The target is an HNH endonuclease, or possibly one domain of it.

Target sequence: MKLTKIQRAELKQKFGGHCAYCGELLGDKWHADHLIAVVRDIETGKPSKPENDVIENLVPTCTACNHNKRSMSLEAWRDLLAHYRDVQVIRDCSQVRHLVRFGLVKFIQEPIVFYFEKMGIPEAILEAERHG

Starting minibinder sequence: MLEFLLRDARELARKIAKEPDKKKRDKYRFIAYKLFDGFAFLYLEQGLISEEEYKSAMREAKRILYGN

Structure prediction before any mutation:
Amino acid sequence: MKLTKIQRAELKQKFGGHCAYCGELLGDKWHADHLIAVVRDIETGKPSKPENDVIENLVPTCTACNHNKRSMSLEAWRDLLAHYRDVQVIRDCSQVRHLVRFGLVKFIQEPIVFYFEKMGIPEAILEAERHG
Amino acid sequence: MLEFLLRDARELARKIAKEPDKKKRDKYRFIAYKLFDGFAFLYLEQGLISEEEYKSAMREAKRILYGN
């Protein structure tokens, strides 16, 4: 989907100017990502509706999140992030291992929760409820 | 620095190769590759390496982890 300048500016502000996933404040470089398409992959691996290519289903993302997630489903990506923390051989050979060893960084053993999930109902879901 | 990132990738690849379960080896190699990319991409975004250095590092990381 191609967005107008006004639509893109509105999208950037959808979560107060923050990345939908990590919550970091967005800079000049950021990306639009489809929210509903990632949610559907857990059960079927297919979109629930092809018509979900609409502005209401878009979320703004920082370059780091967009790059790391790429085309992965939201749940596959959540699993990957948890594995960075939970798989010992990965953890012990990572660049952050000494920061963890010396207590400068601590892995948090809570579920991975994305910023948009903390902020409540995304706008696309509100639009679906209006038509539902 | 890329040299330290690649050194850690080599150690990780060696330890992953010792895992007897092929499904776990494949999964851990993918995770390791994505982790490497996360650090290398951060260096690129911060201007610490060029786009060509990033691409070269990703090619080398793939060879290290997957043997190609």
């Amino acid at each position: 989907m191609k967005l107008t300048k006004i639509q893109r500016a509105e999208l950037k502000q959808k979560f107060g100017g923050h990345c939908a996933y990590c919550g970091e404040l967005l800079g000049d470089k950021w990306h639009a990502d489809h929210l509903i398409a990632v949610v559907r992959d857990i059960e079927t691996g297919k979109p629930s509706k092809p018509e979900n290519d609409v502005i209401e289903n878009l979320v703004p993302t920082c370059t780091a999140c967009n790059h790391n997630k790429r085309s992965m489903s939201l749940e596959a990506w959540r699993d990957l992030l948890a594995h960075y923390r939970d798989v010992q051989v990965i953890r012990d050979c990572s660049q952050v291992r000494h920061l963890v060893r010396f207590g400068l960084v601590k892995f948090i053993q809570e579920p991975i929760v994305f910023y948009f999930e903390k902020m409540g109902i995304p706008e696309a879901i509100l639009e679906a409820e209006r038509h539902g | 620095m890329l040299e330290f990132l690649l050194r850690d990738a080599r150690e990780l690849a060696r330890k992953i190769a010792k895992e007897p379960d092929k499904k776990k080896r494949d999964k851990y190699r993918f995770i390791a590759y994505k982790l490497f990319d996360g650090f290398a991409f951060l260096y690129l975004e911060q201007g610490l390496i060029s786009e060509e250095e990033y691409k070269s590092a990703m090619r080398e990381a793939k060879r290290i982890l997957y043997g190609n």

All structures, and the effects of all sequence changes, are inferred from computation rather than measured.

## Trial 1: L12I and F41D

Carrying L12I and F41D, the binder is predicted to bind worse than the starting design, which remains the running best. In binder helix 1, Leu12 packs against target Val89, Ile90 and Cys93, whereas Ile12 reaches only Cys93. In helix 2, Phe41 covers target Thr63, Ala64 and His67, whereas Asp41 keeps only His67. Both swaps shed packing, so either could be responsible.

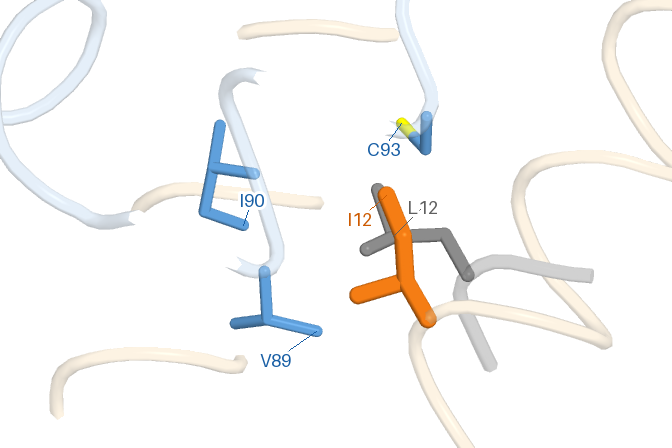
L12I beside target Val89, Ile90 and Cys93, with the old side chain gray, the new one orange and target residues blue. Only one of the repeated predictions is pictured each time, with dashes for its possible hydrogen bonds; the text counts only contacts that most of the models share.

## Trial 2: K34T

The K34T variant probably binds the target better, by prediction, and becomes the running best. Lys34, in binder helix 2, hydrogen-bonds to the target Asn68 backbone but puts a positive charge near Arg70. Thr34 retains contact with target Leu80 and hydrogen-bonds to Tyr84, while binder Asp37 gains a salt bridge to Arg70. Relieving the repulsion plausibly helps.

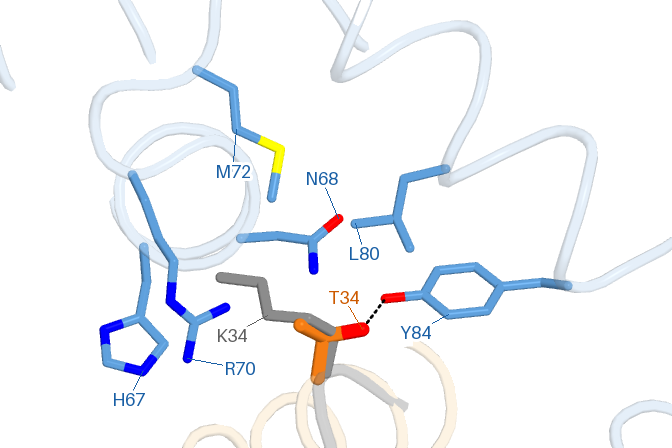
K34T among target His67, Asn68, Arg70, Met72, Leu80 and Tyr84.

## Trial 3: F39A

The computed verdict on F39A is essentially unchanged binding, and the swap is not kept. Phe39, in binder helix 2, rests against target Gln95, while alanine makes no lasting contact. This contact with a polar loop residue appears dispensable.

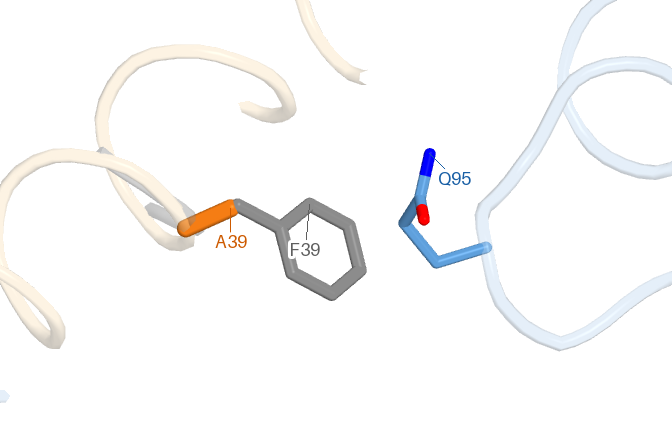
F39A near target Gln95.

## Trial 4: L12K

The L12K variant's modelled affinity is seemingly higher than that of the running best, which it replaces. Binder Lys12 gives up leucine's packing on target Val89 and Cys93, keeps Ile90, and hydrogen-bonds to the backbone of Val89, Ile90 and Asp92. Its amine likely suits the carbonyls exposed where this target helix ends. Target Arg97 also switches its salt bridge from binder Asp8 to Glu11.

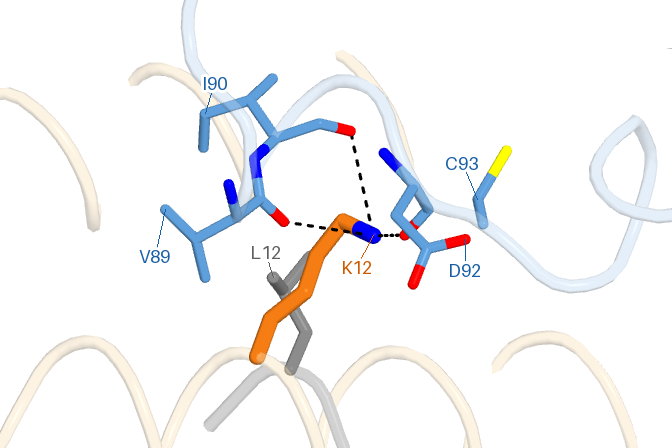
L12K beside target Val89, Ile90, Asp92 and Cys93.

## Trial 5: F4G and K12L

With F4G and K12L, predicted affinity will probably decrease, so neither swap is retained. Binder position 4 only grazes the target as either residue, though glycine may weaken helix 1. Leu12 recovers its packing on target Val89 and Cys93 but forfeits lysine's backbone hydrogen bonds. This agrees with trial 4, although F4G may contribute.

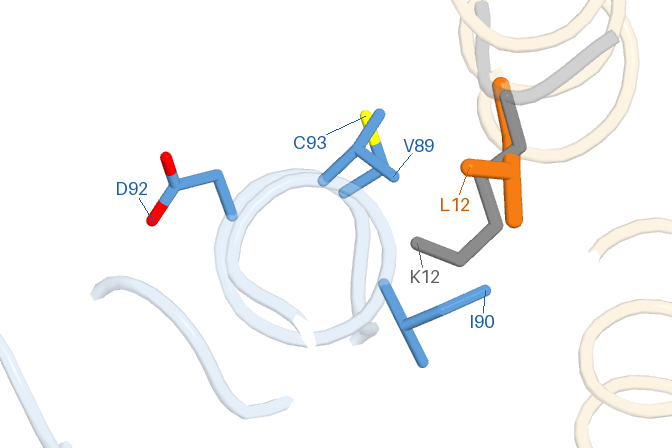
K12L beside target Val89, Ile90, Asp92 and Cys93.

## Trial 6: D8Y and E11Y

Consider D8Y with E11Y, a pair that greatly worsens predicted binding and is dropped. In binder helix 1, Asp8 touches target Cys93 and hydrogen-bonds to the Ser94 backbone, while Glu11 pairs with Arg97. The variant cannot be placed reliably on the target. Two bulky, neutral rings may fit this loop poorly, but their effects cannot be separated.

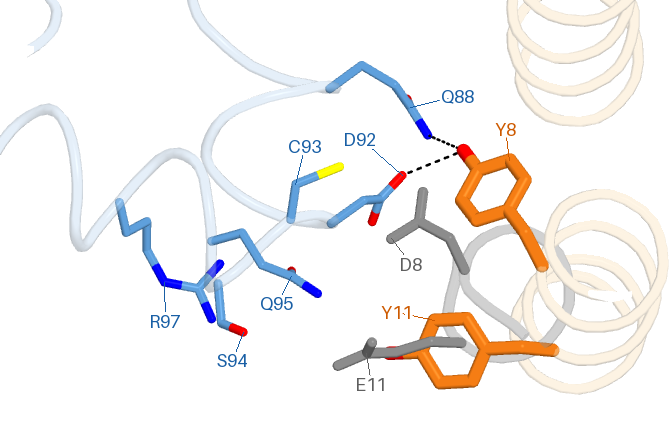
D8Y and E11Y with target Gln88, Asp92, Cys93, Ser94, Gln95 and Arg97.

## Trial 7: T34I

Carrying T34I, the binder is expected to bind worse than the running best, so Thr34 stays. Isoleucine packs against target Arg70 and Leu80 but cannot reproduce threonine's hydrogen bond to Tyr84. The hydroxyl therefore seems to matter, beyond the simple removal of lysine's charge.

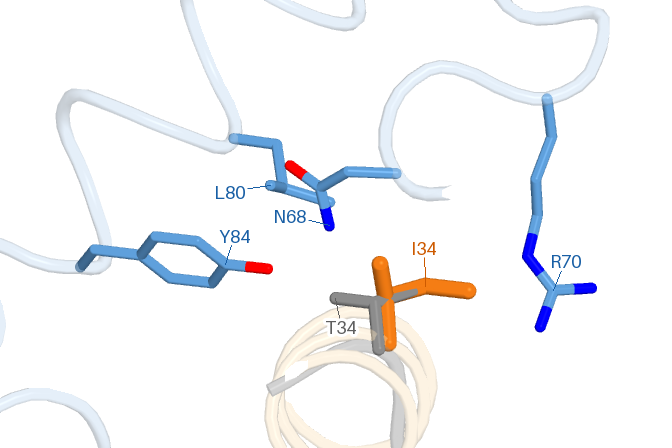
T34I among target Asn68, Arg70, Leu80 and Tyr84.

## Trial 8: D37E

The D37E variant probably binds far worse, according to the prediction, and is discarded. In binder helix 2, both acids hydrogen-bond to target His67 and form a salt bridge with Arg70, so local contacts do not explain the drop. The longer side chain may shift the binder, since its Asp8 and Lys12 lose hydrogen bonds to the target backbone at Ser94 and Val89, respectively.

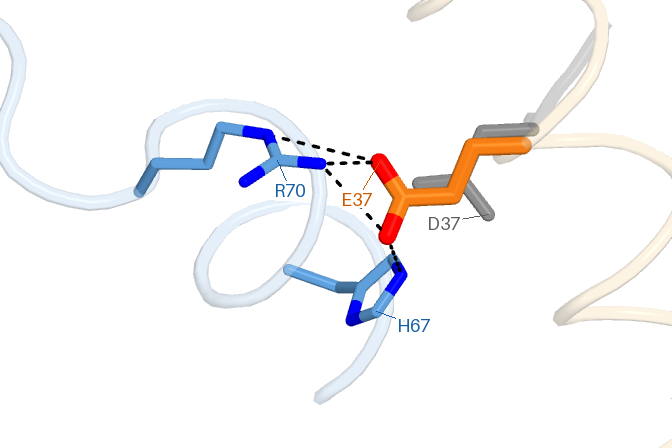
D37E beside target His67 and Arg70.

## Trial 9: K27M

The predicted verdict on K27M is reduced binding, leaving the running best in place. Lys27, in binder helix 2, forms a salt bridge with target Asp79 and lies against His83. Neutral methionine loses the bridge and only brushes His83, suggesting that a positive charge is useful here.

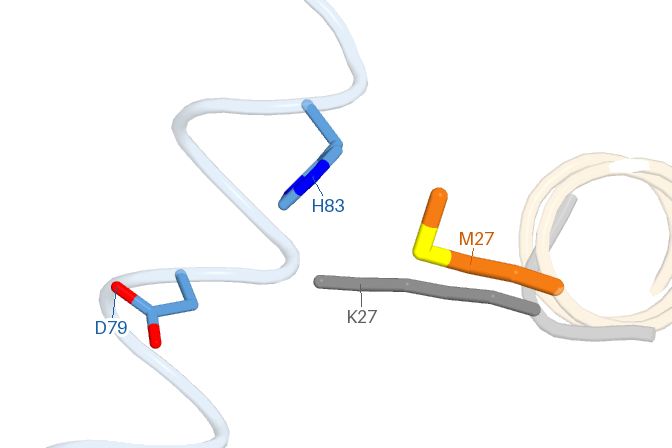
K27M beside target Asp79 and His83.

## Trial 10: I16L

The I16L variant's computed affinity is seemingly far lower than that of the running best, and the swap is rejected. Ile16, in binder helix 1, packs against target Val89, while the leucine variant has no trustworthy bound structure. Side-chain branching may matter, but one contact hardly explains so large a loss.

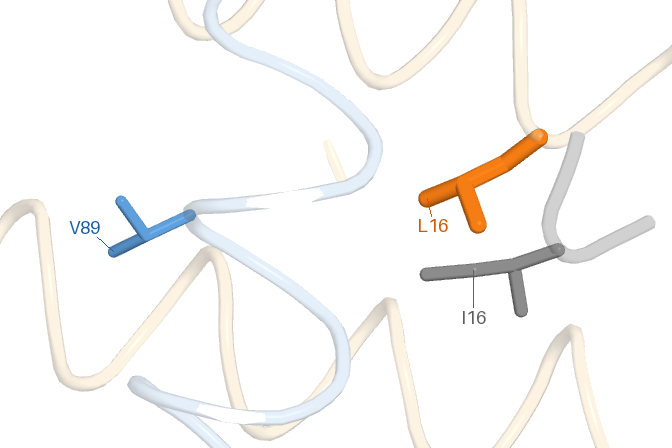
I16L near target Val89.

## Trial 11: I31F and L35I

With I31F and L35I, modelled affinity will probably fall steeply, so both are set aside. In binder helix 2, Ile31 sits among target Leu80, His83, Tyr84 and Ile90, and Leu35 meets Tyr84 and Ile90. No dependable binding arrangement emerges for the variant. This largely hydrophobic patch may not tolerate extra bulk, altered branching or their combination.

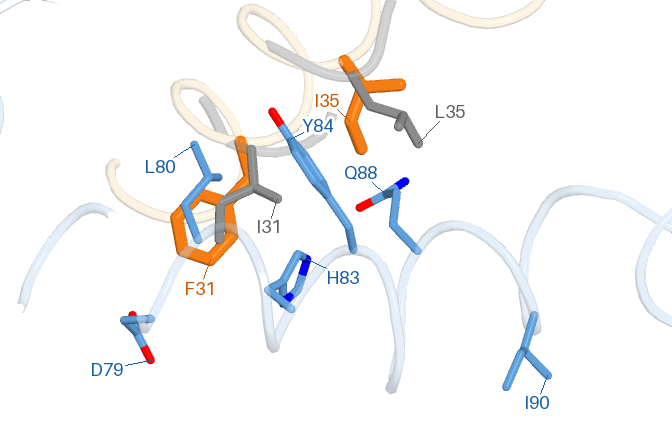
I31F and L35I with target Asp79, Leu80, His83, Tyr84, Gln88 and Ile90.

## Trial 12: G38A and L65F

Consider G38A with L65F, a pair that improves predicted binding and gives the new running best. Binder Gly38 has no stable target contact, and Ala38 only skims Asn68. Position 65, in binder helix 3, makes no steady contact as either residue. Elsewhere, binder Asp8 gains a hydrogen bond to target Ser94, and the Leu35 backbone gains one to Tyr84, while the Glu11 salt bridge is lost. Alanine may stiffen helix 2 and phenylalanine may improve internal packing, but neither can be credited alone.

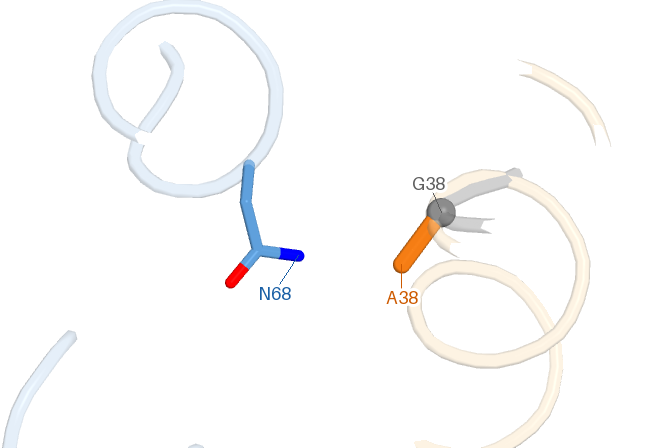
G38A near target Asn68.

## Trial 13: Y33W

Carrying Y33W, the binder is predicted to bind like the running best, and Tyr33 is retained. Both rings, on binder helix 2, make only glancing contact with target Arg70, so the larger one apparently adds little.

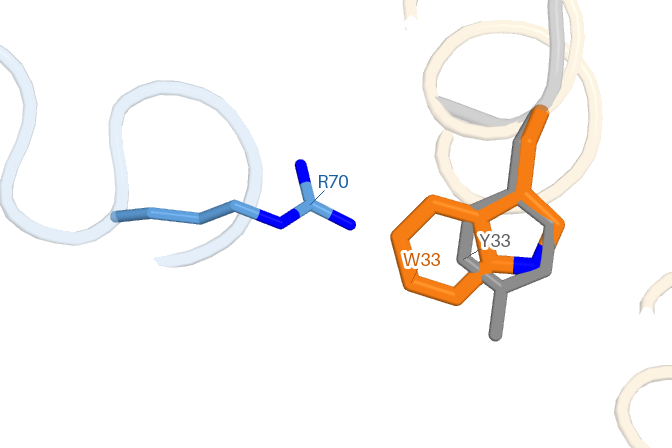
Y33W near target Arg70.

## Trial 14: T34S

The T34S variant probably binds worse, as modelled, and is not carried forward. Binder Ser34 still hydrogen-bonds to target Tyr84 but loses threonine's packing against Arg70 and Leu80. Together with the lysine and isoleucine results, this suggests that the site prefers an uncharged residue offering both a hydroxyl and a methyl group.

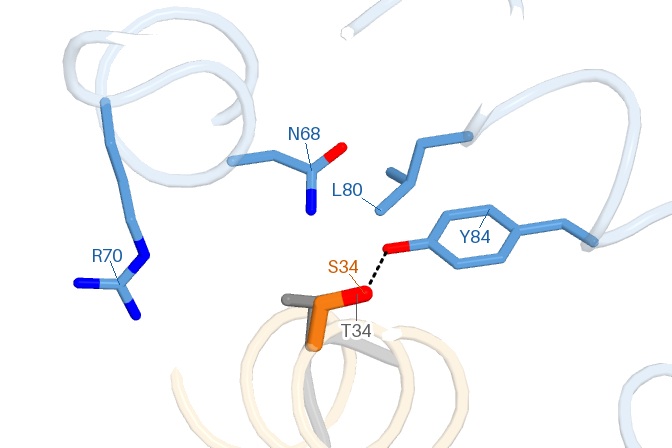
T34S among target Asn68, Arg70, Leu80 and Tyr84.

## Trial 15: F4Y

The computed verdict on F4Y is roughly unchanged binding, so Phe4 stays. Either ring lies at the fringe of the interface, scarcely reaching target Ser94 and Gln95, and the added hydroxyl finds no target partner.

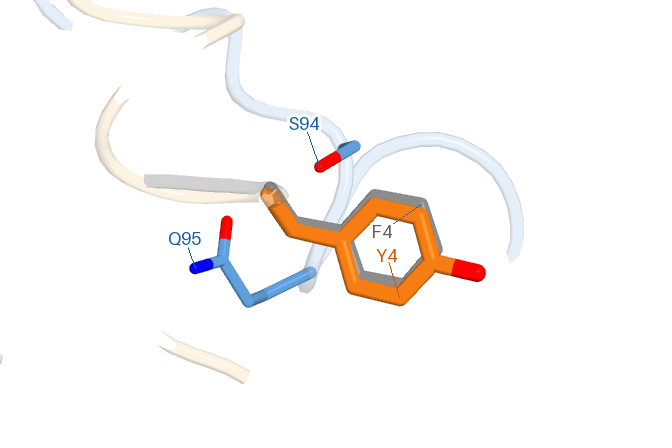
F4Y near target Ser94 and Gln95.

## Trial 16: F30I

The F30I variant's predicted affinity is seemingly lower than that of the running best, which stands. Phe30, in binder helix 2, packs against target Met72 and Leu80, whereas isoleucine holds neither, probably for lack of reach. Binder Lys27 also loses its salt bridge to target Asp79, and Tyr28 loses packing on His83 and Val89.

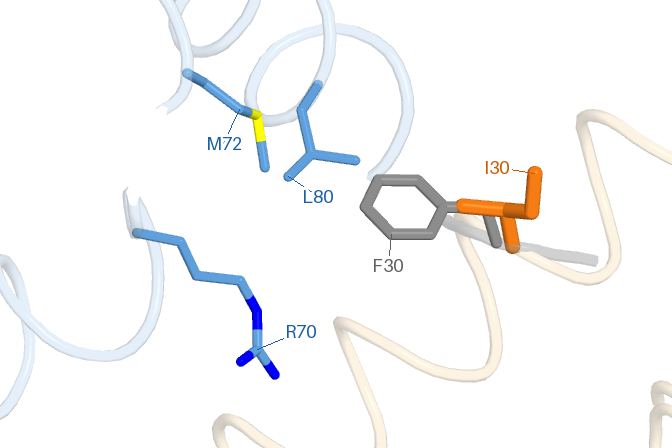
F30I near target Arg70, Met72 and Leu80.

## Final design and target preferences

The overall best design, from trial 12, carries L12K, K34T, G38A and L65F. It is predicted to bind far better than the starting design, with a confidently modelled interface.

Final sequence: MLEFLLRDAREKARKIAKEPDKKKRDKYRFIAYTLFDAFAFLYLEQGLISEEEYKSAMREAKRIFYGN

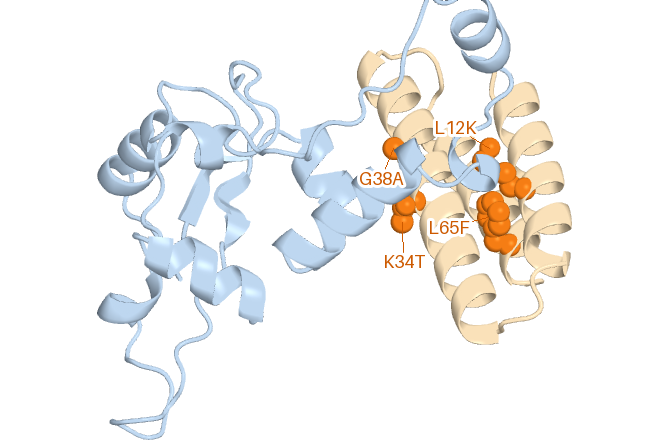
The final complex, with the target pale blue, the binder pale orange and side chains that differ from the start as orange spheres.

The predictions favor a hydrophobic center, with binder Phe30, Ile31 and Leu35 covering target Met72, Leu80, His83, Tyr84 and Ile90, and binder Ile16 against Val89. Binder Phe41 extends the packing to target Thr63 and His67, though its contribution is never isolated.

Around this center, they favor precisely sized polar residues on the binder: Lys12 for the target backbone near Asp92, Lys27 for Asp79, Thr34 for Tyr84 and Leu80, and Asp37 for His67 and Arg70. Binder Asp8 hydrogen-bonds to target Ser94, and Ala38 and Phe65 are favored as a pair. Binder positions 4, 33 and 39 tolerate the single swaps tried.

The predictions argue against a positive charge at binder position 34, loss of the charge at 27, a smaller side chain at 30 and paired tyrosines at 8 and 11. Even conservative swaps call for caution, since D37E, I16L and I31F with L35I each sharply reduce predicted binding.